# Designing a minibinder for an archaeal RNA-processing protein

The surface this binder covers combines a short helix, the edges of nearby strands and the N-terminus of an RNA-processing protein from a Euryarchaeota archaeon. The 63-residue starting binder meets it mainly through its own strands and second helix. Nothing here was tested in a laboratory: all structures and binding effects are computed.

Target sequence: MLYARISTERIGVLIGPEGATKDRLQKATGTRISVDSASGEVTIDHAEAQDPVLALKARDIVQAMARGFSEDRAFRLLDEDAYFEVLDIKDFAHSKNRVAQIRARLIGTRGKTRRLIEELTGVEVSVWGHTVALIGGTFEMAIAREAVFMLLRGSEHKTVYRFLERKRADLKVYQMGF

Starting binder: MIVIEIPENSELLRRLRELGIEPRQIKPGRWIVNTSEARNRPDAYEAMRLILRAIDREDAANQ

Computed backbone of the complex, before any changes:
């Protein structure tokens, strides 16, 4: 049995309309998923799962939805190259005020910072509660993670944007398959 | 790809390497594994099932 936790306000995302999202996840991974509405505990029964990789991804997809990703963005984790990473903002802050400041820096005005990282790298970015979560392939994730670390450590947005622009050529070469 | 949390000297890491699957360390105790290298190999597939069981035991212990 694998375990995950999801807040009560996010349970609806995992279940979906008439249970459709949970049914899709169970079918795609060969797992049976139960959600305790009172506690937010999610249990993932993999006893009949034929593919251990898909069973492990089932937990990652649940955790991605718990960290603010939509169904479609979280299901990207079924891609062979994609993986999921969560960074805790509290590791860079010692007060609620500082956490809120860092959250705001990661999102940026009208979400500009988050969107720019997504557009330049192709990595999905979610800021939810006290975490920033990332979904992407290994090459682009290294770039997106460094940009996020720069923001977490207090680097100026101009510095982060210059970093991303310098990496743009490397990302284009990689995406062309060279 | 999957991310796993296991110690640097874990038998599971050593077994993966013996099978030609090279885990990449993200930070101490956290590793990324290229699961596409293992999918069509019965020996590598069995190593991935051992990883699943190890994570299963850790999750149960944290309940």
């Amino acid at each position: 049995m694998l375990y995950a936790r999801i807040s009560t306000e996010r349970i609806g995302v995992l279940i979906g309309p008439e249970g459709a999202t949970k049914d899709r996840l169970q079918k795609a991974t060969g797992t049976r998923i139960s959600v305790d509405s009172a506690s937010g505990e999610v249990t993932i029964d993999h006893a009949e799962a034929q593919d251990p990789v898909l069973a492990l991804k089932a937990r990652d997809i649940v955790q991605a939805m718990a960290r603010g990703f939509s169904e479609d963005r979280a299901f990207r984790l079924l891609d062979e190259d994609a993986y999921f990473e969560v960074l805790d903002i509290k590791d860079f802050a010692h007060s609620k005020n500082r956490v809120a400041q860092i959250r705001a820096r990661l999102i940026g005005t009208r979400g500009k910072t988050r969107r720019l990282i997504e557009e330049l790298t192709g990595v999905e970015v979610s800021v939810w509660g006290h975490t920033v979560a990332l979904i992407g392939g290994t090459f682009e994730m290294a770039i997106a993670r460094e940009a996020v670390f720069m923001l977490l450590r207090g680097s100026e947005h101009k510095t982060v944007y210059r970093f991303l622009e310098r990496k743009r050529a490397d990302l284009k070469v990689y995406q062309m398959g060279f | 790809m999957i991310v796993i949390e296991i110690p640097e000297n874990s038998e599971l890491l050593r077994r993966l390497r013996e099978l030609g699957i090279e885990p990449r360390q993200i930070k101490p105790g956290r590793w990324i594994v290229n699961t596409s290298e293992a999918r069509n190999r019965p020996d590598a597939y069995e190593a991935m099932r051992l990883i699943l069981r190890a994570i299963d035991r850790e999750d149960a212990a944290n309940q």

Each round makes substitutions in the binder and compares the result with the incumbent, the best design so far.

## Round 1: M48A and D56E

In the binder's second helix, Met48 rests on target Pro52 and Val53, while Asp56 hydrogen-bonds to target His46 and the Met1 backbone. Would M48A with D56E be expected to raise or lower binding?

Prediction: Raise it greatly; this variant becomes the incumbent. Ala48 keeps both contacts, and Glu56 keeps both bonds while also packing against His46. Binder Tyr45 reaches target Val53, although binder Arg39 loses its salt bridges. Less bulk at 48 and longer reach at 56 may seat the helix better.

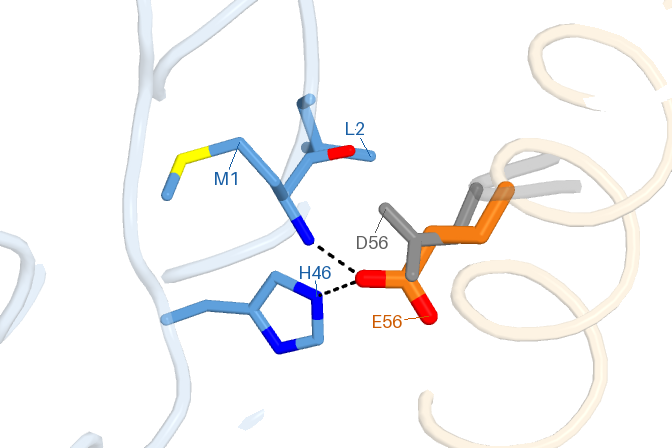
D56E beside target Met1, Leu2 and His46, with the old side chain gray, the new one orange and target residues blue. Throughout, dashed lines are the polar contacts of just the one model drawn; the description keeps to bonds found in a majority of the models.

## Round 2: I2R and I55W

Ile2, on the binder's first strand, touches target Leu56, and helical Ile55 touches target Leu2. How do I2R and I55W affect recognition?

Prediction: Recognition suffers, and the incumbent stays. The binder shifts, with Arg2 meeting target Val53 and Glu80, and Trp55 meeting target Leu56 and Arg59. Both old contacts vanish, suggesting that charge or bulk disturbs the hydrophobic fit.

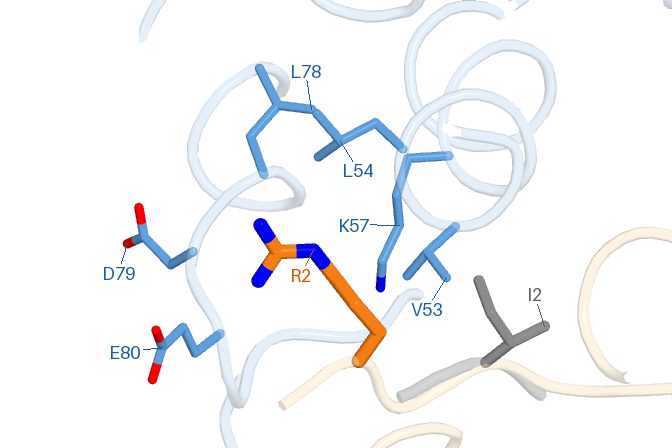
I2R near target Val53, Lys57 and Glu80, with the old binder laid onto the new pose.

## Round 3: I2Y and Q63Y

Binder Ile2 lies against target Leu56, and the terminal Gln63 only grazes target Tyr3. Which should bind more tightly, the I2Y and Q63Y variant or the incumbent?

Prediction: The incumbent. Tyr2 keeps Leu56 and adds target Asp60, while Tyr63 lies against target Tyr3 and Glu41. These added contacts do not explain the decline.

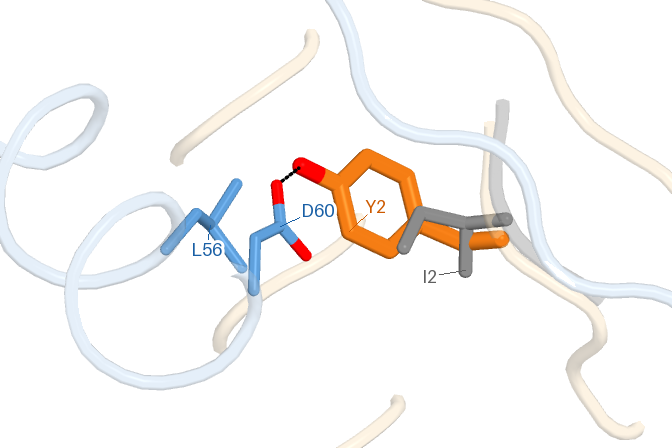
I2Y with target Leu56 and Asp60, the old binder overlaid on the new pose.

## Round 4: Y45W and E56Q

On the binder's helix, Tyr45 covers target Asp51, Pro52 and Val53 and hydrogen-bonds to Asp51. Glu56 bonds to target Met1 and His46. Y45W with E56Q: keep or toss?

Prediction: Toss; binding worsens sharply. Trp45 gains target Gln50 but loses Val53 and the hydrogen bond. Gln56 retains its bonds but no longer packs on His46. The larger ring may fit poorly, or the lost negative charge may matter.

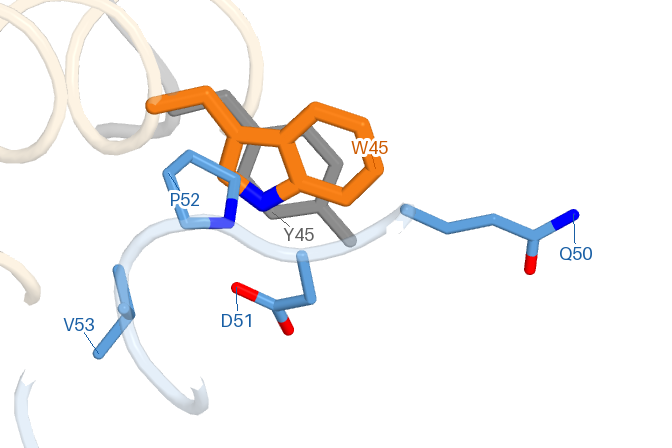
Y45W beside target Gln50, Asp51, Pro52 and Val53.

## Round 5: L52E and I55T

Leu52, central to the binder's helix, nestles among target Leu2, His46, Pro52 and Leu56. Nearby Ile55 touches target Leu2. Would L52E with I55T make a stronger or weaker candidate?

Prediction: Far weaker, so it is dropped. The variant finds no reliable placement on the target. Burying a carboxylate among mostly nonpolar residues is probably costly, and the smaller, polar threonine may add to the loss.

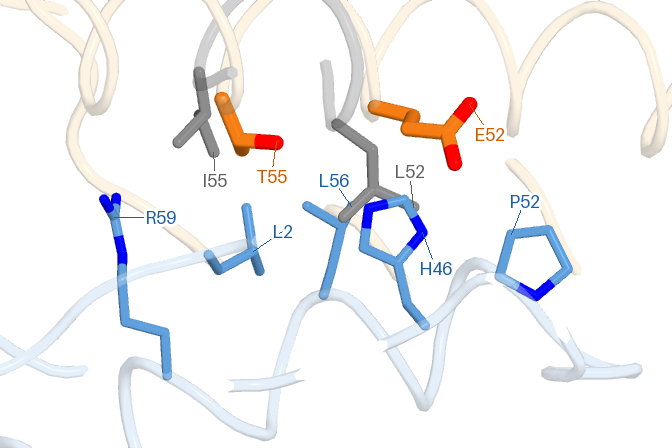
L52E and I55T overlaid on the earlier pose, near target Leu2, His46, Pro52, Leu56 and Arg59.

## Round 6: T35W and A44F

The binder's loop residue Thr35 and helical Ala44 each just brush target Val53. Good or bad for binding: T35W with A44F?

Prediction: Very bad; the incumbent stands. Both rings contact Val53, but binder Tyr45 and Ala48 lose it. The newcomers seem to crowd out existing packing.

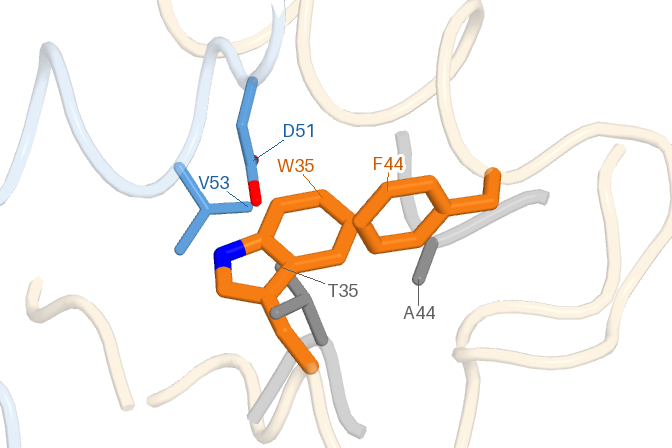
A44F and T35W near target Asp51 and Val53.

## Round 7: K27L and I32L

Lys27, on the binder's second strand, has no lasting target contact. Ile32, on the third, rests on target Tyr83. Should K27L with I32L raise or lower binding?

Prediction: Raise it, and both are carried forward. Leu27 reaches target Phe149, while Leu32 stays on Tyr83. A wider hydrophobic footprint is a plausible cause, though neither substitution is tried alone.

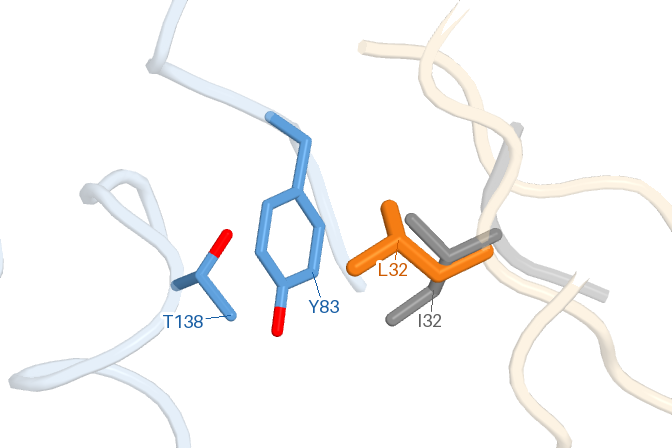
I32L with target Tyr83 and Thr138.

## Round 8: I26T and E56D

The binder's strand residue Ile26 leans on target Arg145, and Glu56 holds target Met1 and His46. What do I26T and E56D do to recognition?

Prediction: It suffers, so neither is kept. Both positions keep their partners. Elsewhere, binder Met1 and Ser36 lose hydrogen bonds to target Glu80, and binder Glu5 approaches the like-charged target Glu85. The shorter side chains may subtly alter how the binder sits.

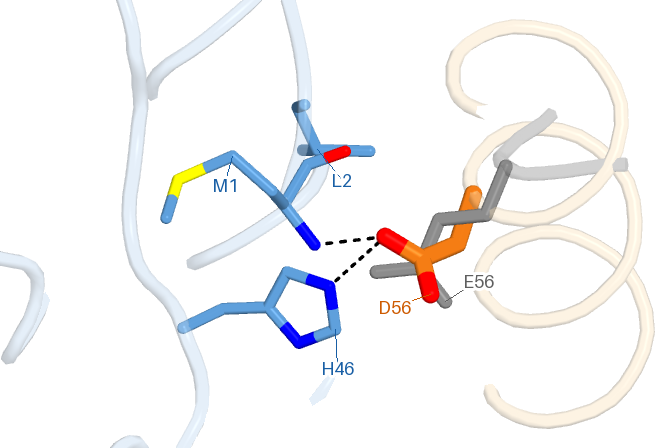
E56D beside target Met1, Leu2 and His46.

## Round 9: V3L and Y45H

Val3, on the binder's first strand, contacts target Tyr83, while Tyr45 spans target Asp51, Pro52 and Val53. Which should bind more tightly, the V3L and Y45H variant or the incumbent?

Prediction: Neither; they look equivalent, and the incumbent remains. Leu3 adds target Glu85, while His45 retains only Pro52. A gain may offset a loss, or both changes may simply be tolerated.

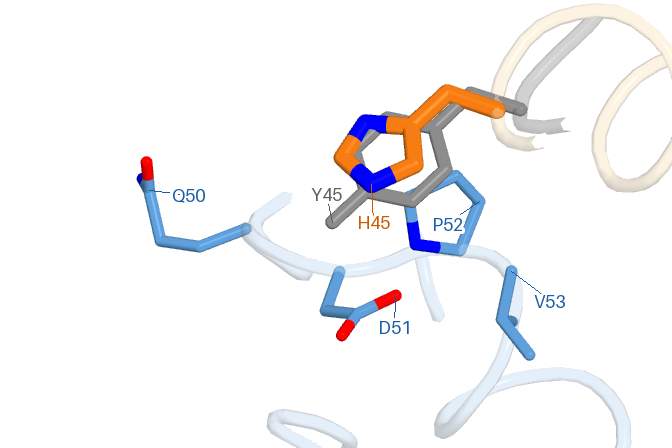
Y45H near target Gln50, Asp51, Pro52 and Val53.

## Round 10: L32A and L52W

Binder Leu32 sits against target Tyr83, and binder Leu52 lies among target Leu2, His46, Pro52 and Leu56. L32A with L52W: keep or toss?

Prediction: Toss; binding falls steeply. Ala32 loses Tyr83, and Trp52 trades Leu2 for target Ala55. Binder Met1 also loses its links to target Lys57 and Asp81. One side chain is probably too short and the other may be too large.

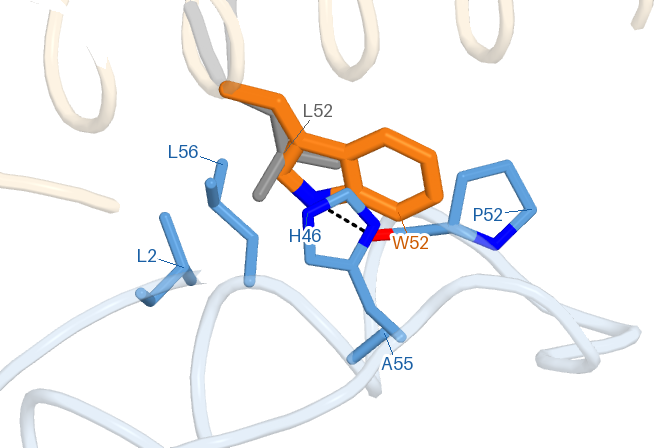
L52W among target Leu2, His46, Pro52, Ala55 and Leu56.

## Round 11: S36I and A48S

Ser36, in a binder loop, hydrogen-bonds to target Glu80, and Ala48 fits against target Pro52 and Val53. Is the S36I and A48S variant a stronger or weaker candidate?

Prediction: Much weaker, and it is discarded. Ile36 touches Glu80 without the hydrogen bond, and Ser48 loses Val53. The pair likely mismatches both sites, placing a nonpolar group by a charge and a hydroxyl by a nonpolar patch.

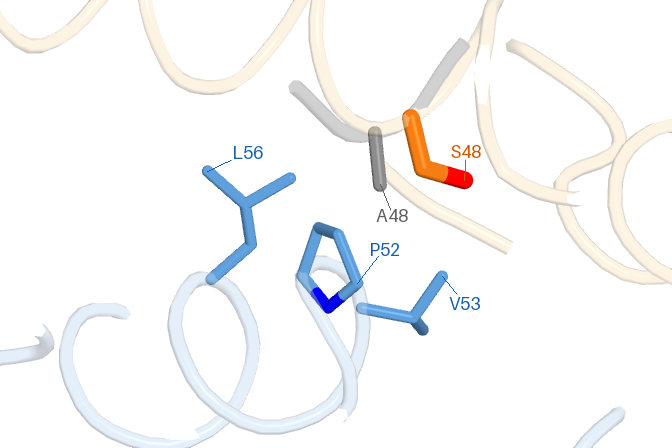
A48S beside target Pro52, Val53 and Leu56.

## Round 12: I2F and E5D

On the binder's first strand, Ile2 contacts target Leu56 and Lys57, while Glu5 has no steady partner. Good or bad for binding: I2F with E5D?

Prediction: Good; this becomes the incumbent. Phe2 keeps both partners and adds target Val53, while Asp5 remains free. Binder Tyr45 gains a hydrogen bond to target Asp51, though binder Asp59 loses its salt bridge to target Arg59. A ring without tyrosine's hydroxyl may suit this nonpolar patch, but E5D could also contribute.

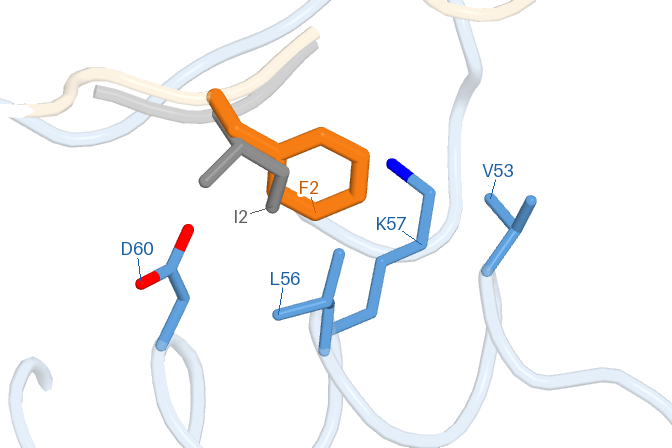
I2F with target Val53, Leu56, Lys57 and Asp60.

## Round 13: Y45A and I55L

Binder Tyr45 bonds to target Asp51 and covers target Pro52 and Val53. Binder Ile55 touches target Leu2 and Arg59. Would Y45A with I55L be expected to raise or lower binding?

Prediction: Lower it greatly, leaving the incumbent in place. Leu55 keeps its partners, but Ala45 reaches only Pro52, and binder Arg30 loses a salt bridge to target Glu85. His45 was tolerated with that same lone contact, so losing the ring's bulk may be what matters, unless I55L is responsible.

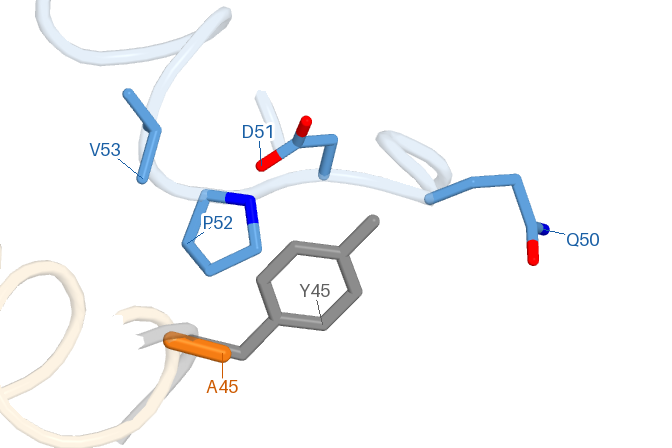
Y45A near target Gln50, Asp51, Pro52 and Val53.

## Round 14: R49L and D59E

Along the binder's helix, Arg49 touches target Pro52, while Asp59 rests on target Tyr3 and bonds to its backbone. How do R49L and D59E affect recognition?

Prediction: It looks essentially the same, and neither is adopted. The contacts persist, and Glu59 adds a salt bridge to target Arg59. Such a pairing may earn little if water competes for both charges.

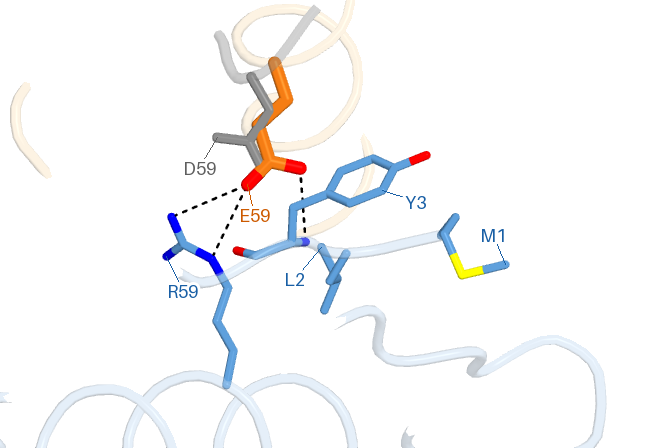
D59E beside target Met1, Leu2, Tyr3 and Arg59.

## Round 15: L32T and E56A

Binder Leu32 contacts target Tyr83, and binder Glu56 hydrogen-bonds to target Met1 and His46. Which should bind more tightly, the L32T and E56A variant or the incumbent?

Prediction: The incumbent, by a wide margin. Neither new residue holds a target contact, and the binder adopts a different pose. It has probably lost anchors in two separate regions.

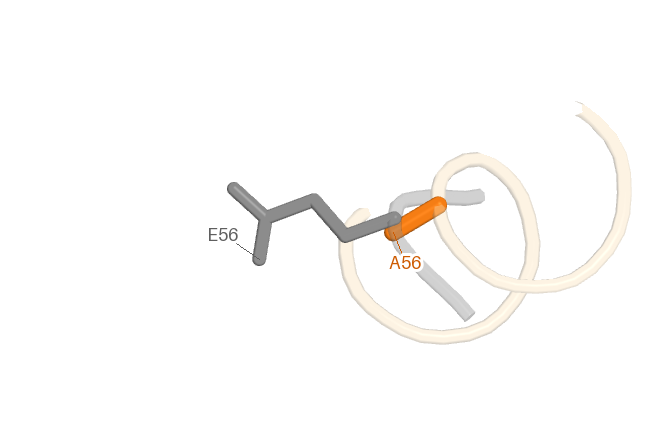
E56A, with the old binder laid onto the new pose and no target residue close enough to draw.

## What this target wants from a binder

The best design comes from round 12 and carries I2F, E5D, K27L, I32L, M48A and D56E. It is predicted to bind far better than the start, with a confidently modelled interface.

Final binder: MFVIDIPENSELLRRLRELGIEPRQILPGRWLVNTSEARNRPDAYEAARLILRAIEREDAANQ

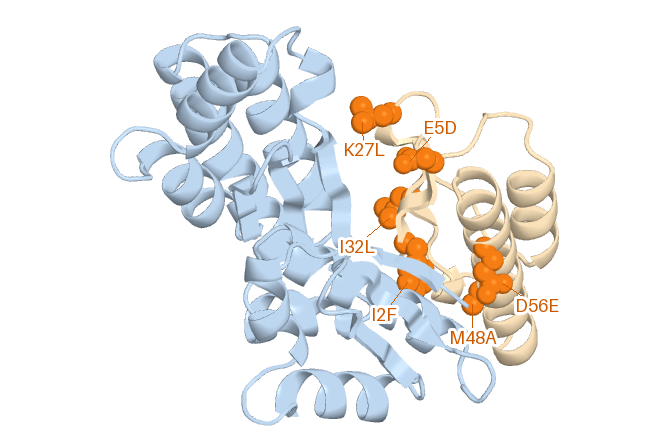
The final complex, with the target pale blue, the binder pale orange and side chains that differ from the start as orange spheres.

Because substitutions came in pairs, single-position preferences are inferences. The predictions favor a closely fitted nonpolar center over target Leu2, Pro52, Val53 and Leu56: binder Phe2, a small Ala48, Leu52 and Ile55, flanked by a modest ring such as Tyr45. On the binder's strands, they favor leucines at 27 and 32, against target Phe149 and Tyr83. They also favor hydrogen-bonding side chains, with binder Glu56 reaching target Met1 and His46, and binder Ser36 near target Glu80. Positions 3, 49 and 59 appear more forgiving.

The predictions argue against charged or polar groups in the nonpolar center, tryptophan at 45, 52 or 55, extra rings crowding target Val53, and trimming positions 32, 45 or 56 to small side chains.